The chemical problem at this site was to cover a patch of aliphatic and aromatic side chains while accommodating the acidic and basic residues around it. The target was UPF0305 protein CVV30_06245 from Methanomicrobiales, and the binder was a 93-residue helical minibinder. Nothing was measured: all structures and binding outcomes were computed.

Target sequence: MIQDAARRLRSARTRGELGIILVHEVHKYSLFDLQIIGGRLYNDIEKLPSPYREAIRPYFHKQLFGKHHELLSFHRRGAFERMDTPLADPETFQKFCDMLPEGCFDLNEASERNPYFRNPKNRLFYYLIAAFSMFVLGEPGHPVGMPFPGGFKVEQRGRDYYCLIRDKEKEVFSSICNFCPAKQTEES

Starting binder: MKEEIEKVLDYMSYNLFVVHGASGGGSLFDFFNEIVKSADKDYKVLLKMIEEVIEKKKKENGGKPLSPLDLVDVAFEAIKLLAKYAKEKKEKQ

Here is the predicted structure of the unmutated complex.
């Protein structure tokens, strides 16, 4: 199931091909599945301390469900059929697809008791939407403007994107930061 | 030091969520929150980890106050140590 999804994504060579595969994969999620995913997202945001909880809530909603809506909108408009361009960074995309099977079953799950929240299918949904942002649209995995502690945020500077944590997640193999088109924010 | 530790805990919570929490599958985020909430033996281990990373960073910094970016670096180092601790605890089960 997860391995089959990763194999199907891996076959894409153009942005349009990837977009079409992503639509087919996200169509496998029912309204109930999306409600479970949203419930976990909301529950996890509530665990954050203030003021970060309030600051990040709209950005994560946009990152996941806003992008999900945008993906389906591209499909309805027939936009993917016209996106013949090759994937910008096919080598990084192949590494992303290689990560997916193990990444969806990530990690030391010592504390989570609710089996619906521990479902690897829900984590796959997150990665499918991240793939749309990063490899179809060429955008950062986290939306521009998303705040980080220390007064940092995801920024766009001309054609480039900058993110505080771009290079800081190397030891977390399943982090989308390892595949993100953003550059590491310089100090100061 | 108490104020710096509290900031590092907040930074760890936020950064663990950013990486893992949105998907509903972030086990290290869940582990972190559970030990902070429980305030038990694992929490004391976490506080010691943070304190040691802060002291090391201050030593490298010539004893100067930690900047906001320094605290971010401390938080990511503490996350690495927490991941190792969680893995070792799982292996003993």
């Amino acid at each position: 199931m997860i391995q089959d999804a990763a194999r199907r994504l891996r076959s894409a060579r153009t942005r349009g091909e990837l977009g079409i595969i992503l639509v087919h994969e996200v169509h496998k999620y029912s309204l109930f599945d999306l409600q479970i995913i949203g419930g976990r997202l909301y529950n996890d945001i509530e665990k954050l301390p203030s003021p970060y909880r309030e600051a990040i809530r709209p950005y994560f909603h946009k990152q996941l469900f806003g992008k999900h809506h945008e993906l389906l909108s591209f499909h309805r408009r027939g936009a993917f059929e016209r996106m013949d361009t090759p994937l910008a960074d096919p080598e990084t995309f192949q590494k992303f697809c290689d990560m997916l099977p193990e990444g969806c079953f990530d990690l030391n799950e010592a504390s989570e008791r609710n089996p619906y929240f521990r479902n690897p299918k829900n984590r796959l949904f997150y990665y499918l939407i991240a793939a749309f942002s990063m490899f179809v649209l060429g955008e950062p995995g986290h939306p521009v403007g998303m705040p980080f502690p220390g007064g940092f945020k995801v920024e766009q500077r001309g054609r480039d994107y900058y993110c505080l944590i771009r290079d800081k997640e190397k030891e977390v193999f399943s982090s989308i930061c390892n595949f993100c088109p953003a550059k590491q924010t310089e100090e100061s | 030091m108490k104020e710096e530790i509290e900031k590092v805990l907040d930074y760890m919570s936020y950064n663990l969520f950013v990486v893992h929490g949105a998907s509903g599958g972030g086990s290290l985020f869940d582990f972190f929150n559970e030990i902070v909430k429980s305030a038990d033996k694992d929490y004391k281990v976490l506080l010691k980890m943070i304190e040691e990373v802060i002291e090391k960073k201050k030593k490298e910094n010539g004893g100067k106050p930690l900047s906001p970016l320094d605290l971010v670096d401390v938080a990511f180092e503490a996350i690495k140590l927490l991941a190792k601790y969680a893995k070792e605890k799982k292996e003993k089960q």

A script chose the edits, and each candidate was compared with its parent, the best design at that point.

Candidate 1 carried S27E and D30E in helix 2. Binder S27 had rested against target N108 and E109, while D30 formed salt bridges with target R40 and K47 near the acidic D44 and E112. Following these edits, the complex was predicted to be about equally stable, and the parent stayed. E27 only grazed the target, and E30 kept just the R40 bridge. Less repulsion may have offset the lost contacts.

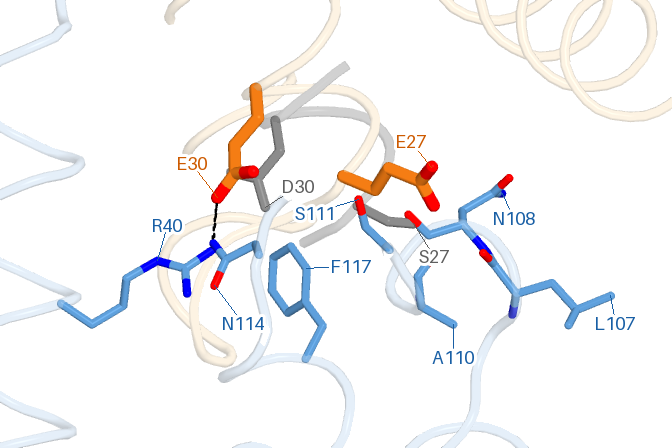
S27E and D30E near target R40, A110 and S111, with old side chains gray, new ones orange and target residues blue. Each close-up shows one of several predicted models, with close polar atoms joined by dashes; some don't hold up in repeat predictions, and the text doesn't count them.

Candidate 2 combined Y14F and L69S. Binder Y14, in helix 1, had sat among target Y52, I56, F148 and P149 and hydrogen-bonded to the P147 backbone; L69, in helix 4, touched target F152 and E187. The variant showed no predicted gain or loss and was set aside. F14 kept I56, F148 and P149, and S69 met target S188, suggesting that the tyrosine hydroxyl was dispensable.

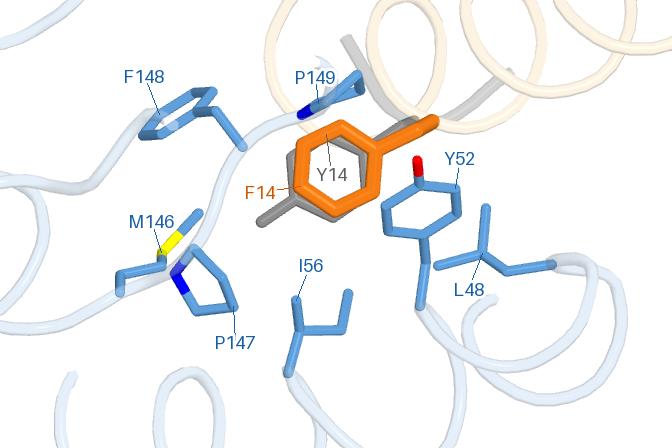
Y14F among target Y52, I56, P147, F148 and P149.

Candidate 3 introduced A22W and E34T. Binder A22 had touched target F60 and Y126, and E34 had touched target S111. With both edits in place, the modelled binder appeared to match the parent, which was retained. W22 also reached target Q63 and H142, while T34 made no lasting contact. There seemed to be room for a large ring, without evident net benefit.

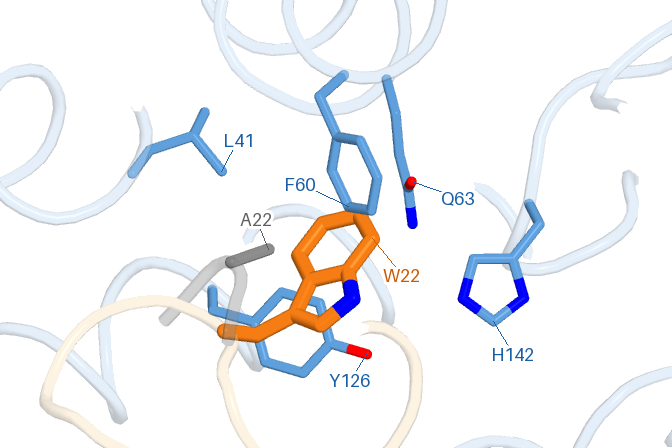
A22W beside target F60, Q63, Y126 and H142.

Candidate 4 carried G25R and K90R. Binder G25, in the loop after helix 1, had only brushed target R123 and a few others, and K90 had no stable partner. Checked in silico, the pair looked like an upgrade and became the parent. R25 lay against R123 and hydrogen-bonded to target S174, although binder S23 lost its bond to R123. R90 stayed unengaged, so the reach of R25 was the likelier cause, though it was not tested alone.

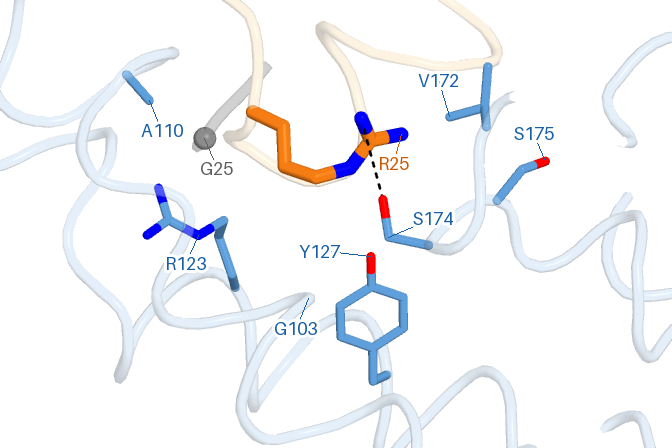
G25R near target R123, V172 and S174.

Candidate 5 paired R25N with D30Q. Binder R25 had contacted target R123 and S174, and D30 had bridged to target K47. What these edits produced was weaker predicted binding, and they were discarded. N25 bonded to the target D106 backbone and Q30 to target D44 and K47. These neutral hydrogen bonds perhaps failed to replace a long arginine and a salt bridge.

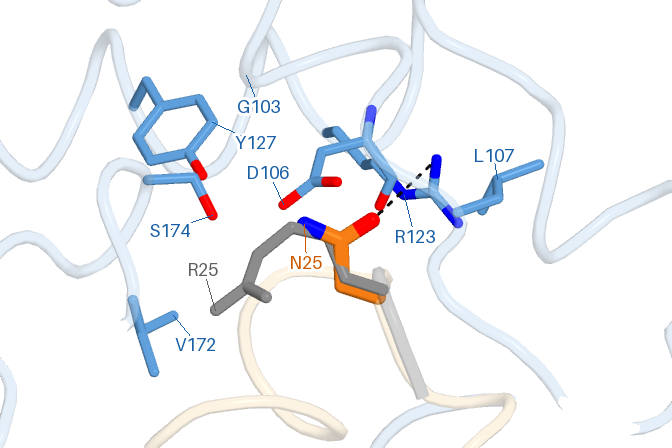
R25N near target D106, R123 and S174.

Candidate 6 introduced E34L and D73N, where the binder's acids had formed salt bridges with target R113 and K168, respectively. Following the edits, the modelled complex was less stable, so the parent stayed. L34 found no regular partner, and N73 held K168 through a hydrogen bond. Giving up both charge pairs plausibly explained the decline.

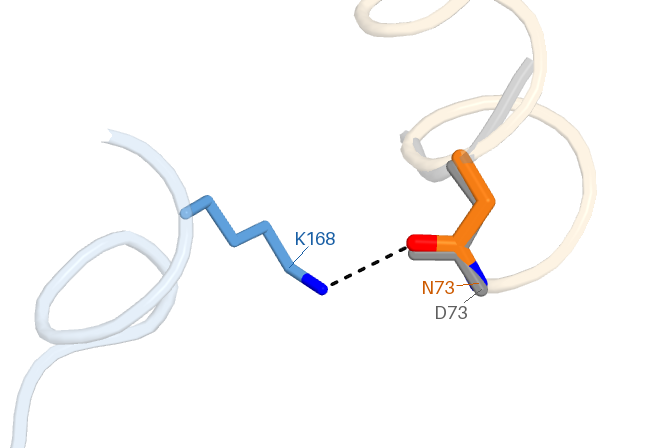
D73N beside target K168.

Candidate 7 carried F17Y and V18L in helix 1. Binder F17 had nestled among target L41, D44, I45, L48, I56 and F60, and V18 against target F60, H142, M146 and F148. The variant was a drop, predicted to bind worse. Y17 bonded to the L41 backbone but lost I56, and L18 lost H142 and M146. This largely nonpolar surface probably fitted the original shapes more closely.

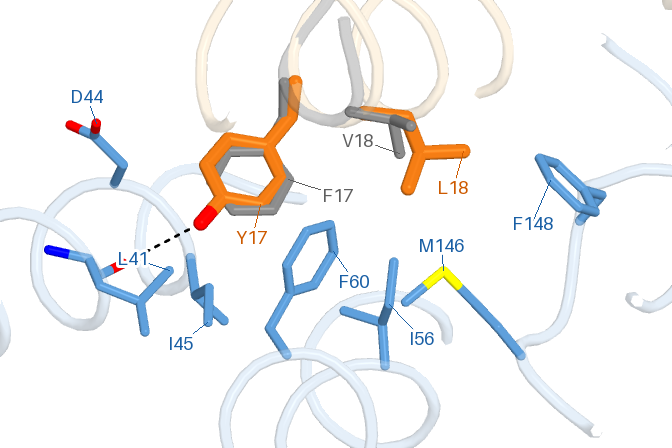
F17Y and V18L among target L41, I56, F60, M146 and F148.

Candidate 8 combined Y14E and A22G. Binder Y14 had covered target Y52, I56, F148 and P149, and A22 had touched target F60. With these edits in place, the binder appeared to fall far below the parent in the prediction and was rejected. No reliable bound arrangement emerged, so contacts could not explain the result or assign it to either edit. In general, glycine offers little packing surface and loosens helices.

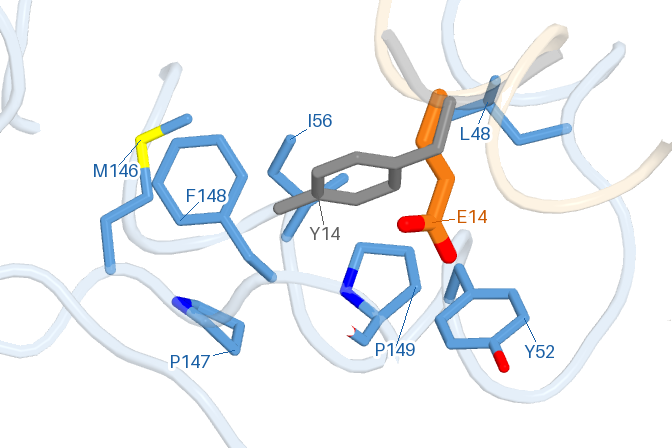
Y14E laid onto the parent's pose, near target Y52, I56, F148 and P149.

Candidate 9 carried S23Y, R25I, D73E and K80H. Binder S23 had touched target Y126, R25 had engaged target R123 and S174, and D73 and K80 had bridged to target K168 and E171. Checked in silico, the set looked like a downgrade and was not kept. Y23 added target L41, but I25 lost the S174 bond and both salt bridges vanished. The extra packing apparently did not cover the polar losses.

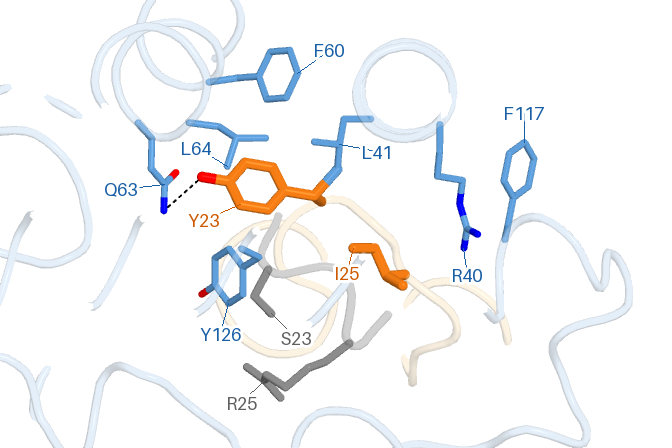
R25I and S23Y, with the old binder laid onto the new pose, near target L41, F60 and Y126.

Candidate 10 introduced S13K, V18Y, S23V and G26Y. Binder S13 had skimmed target K47, L48 and P49, and G26 target E109; V18 sat against the target's F60 and F148 patch, and S23 against Y126. What the edits produced was much weaker predicted binding, and the parent stayed. K13 and Y18 bonded to the target backbone at K47 and P147, V23 kept Y126, and Y26 went unengaged. However, binder D10, F29 and D30 each lost an interaction, perhaps because added bulk disturbed the fit.

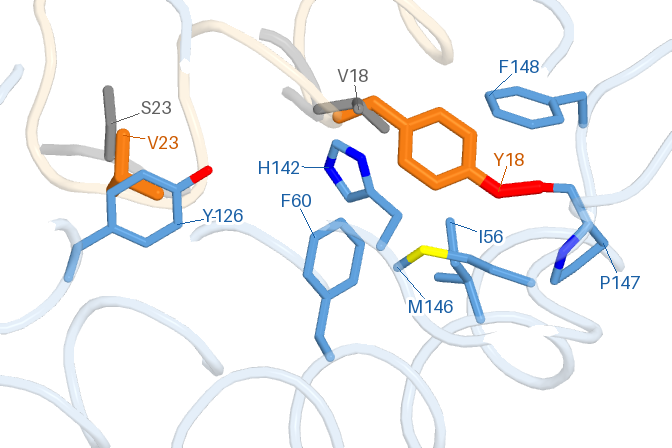
V18Y and S23V near target F60, Y126, H142 and P147.

Candidate 11 paired Y14E with N15Y. Binder Y14 still had its packing and its bond to target P147, whereas N15 only grazed target F148 and I165. Following these edits, the complex was predicted to be more stable, and this became the parent. E14 lay against target P49 and Y52, Y15 covered I165 and hydrogen-bonded to target E169, and the binder's V18 backbone bonded to target H142. Y14E had also been in candidate 8, so its accompanying edit mattered; the new tyrosine may have compensated for the old one.

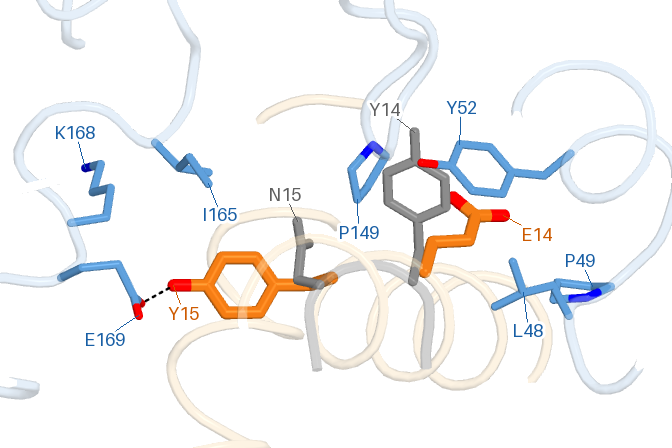
Y14E and N15Y near target P49, Y52, I165 and E169.

Candidate 12 carried A22M and P68L. Binder A22 had contacted target F60, and P68, in helix 4, had brushed target G150. The variant gave no computed gain or loss and was not carried forward. M22 added target Q63 and M146, while L68 remained peripheral. Losses elsewhere, including the bridge from binder D30 to target K47, may have cancelled the extra packing.

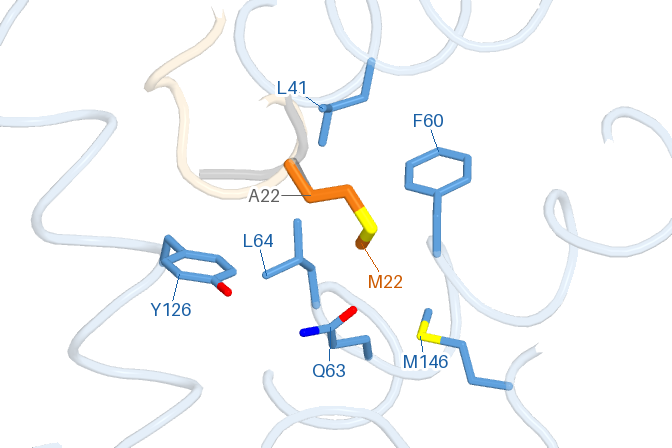
A22M beside target F60, Q63 and M146.

Candidate 13 combined D10I, Y15N, G26S and S27E. Binder D10 had touched target P49, Y15 had held target I165 and E169, G26 had skimmed target R118, and S27 had bonded to the target E109 backbone. With the set in place, the modelled binder appeared to underperform the parent by a wide margin and was dropped. S26 bonded to target D44, but I10 and N15 lost their partners, and E27 sat beside the like-charged E109. Repulsion and removal of the tyrosine could both have contributed.

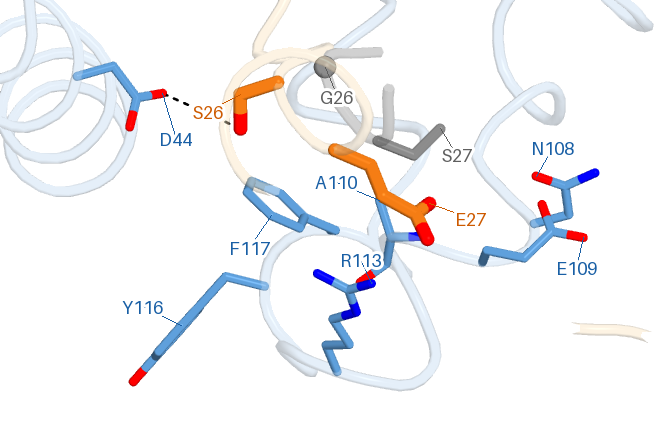
S27E and G26S near target D44, E109 and A110.

Candidate 14 introduced V19Y and N33E. Binder V19 had leaned on target E169, and N33 on target K47. Checked in silico, the pair looked like a large downgrade, and the parent stayed. Y19 hydrogen-bonded to E169 and E33 still touched K47, but the binder shifted, losing its V18 bond to target H142 and its A22 contact with target F60. The larger ring may have forced that movement.

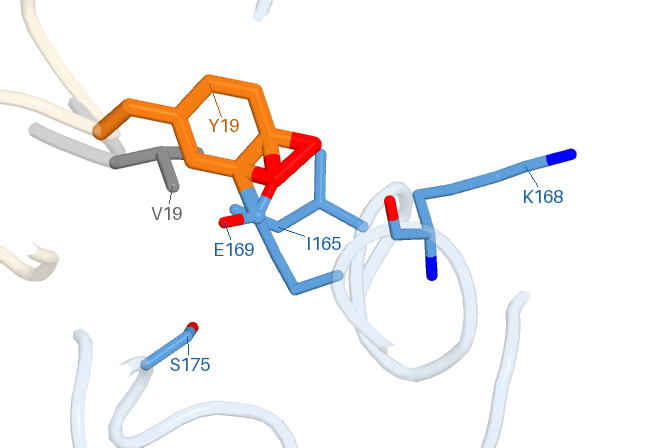
V19Y near target I165, K168 and E169.

Candidate 15 carried G21V, A22P, S23A and S27K. Binder G21 had grazed target L41 and D44, A22 and S23 had touched target F60 and Y126, respectively, and S27 had engaged target E109 and A110. What these edits produced was tighter predicted binding, and they were kept. V21 settled against D44, P22 against F60 and Y126, and A23 against Y126. K27 bonded to the target backbone at N108 and E109, and binder R25 switched its salt bridge from target D106 to E169. Compact packing and a positive charge near an acidic loop may both have helped.

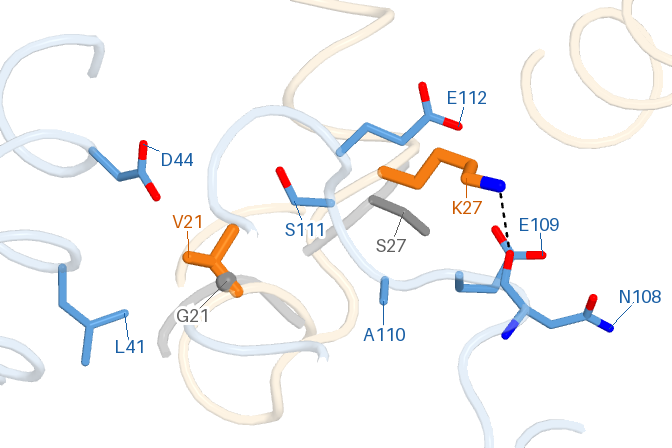
S27K and G21V near target D44, N108, E109 and A110.

Candidate 15 was the best design overall, with a confidently modelled interface and far better predicted binding than the start. It carried Y14E, N15Y, G21V, A22P, S23A, G25R, S27K and K90R.

Final binder: MKEEIEKVLDYMSEYLFVVHVPAGRGKLFDFFNEIVKSADKDYKVLLKMIEEVIEKKKKENGGKPLSPLDLVDVAFEAIKLLAKYAKEKREKQ

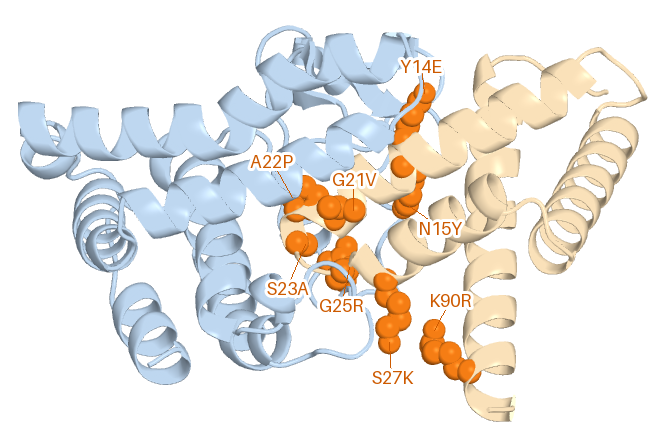
The final complex, with the target pale blue, the binder pale orange and side chains that differ from the start as orange spheres.

The predictions favored an interface carried by binder helix 1: phenylalanine at 17 against target I45, L48 and F60, valine at 18 against M146 and F148, and tyrosine at 15 reaching I165 and E169. Compact nonpolar residues suited binder positions 19 and 21 to 23, although 22 tolerated bulk, and 14 accepted glutamate when 15 was tyrosine. Long basic side chains at 25 and 27 suited the target's acidic loops, while binder F29, L69, V72 and F76 supplied flanking packing. Because edits always came in groups, the warnings remained inferences: the predictions disfavored designs with larger residues at 17 to 19, glycine at 22, a neutral replacement for R25, or broken salt bridges along helix 4.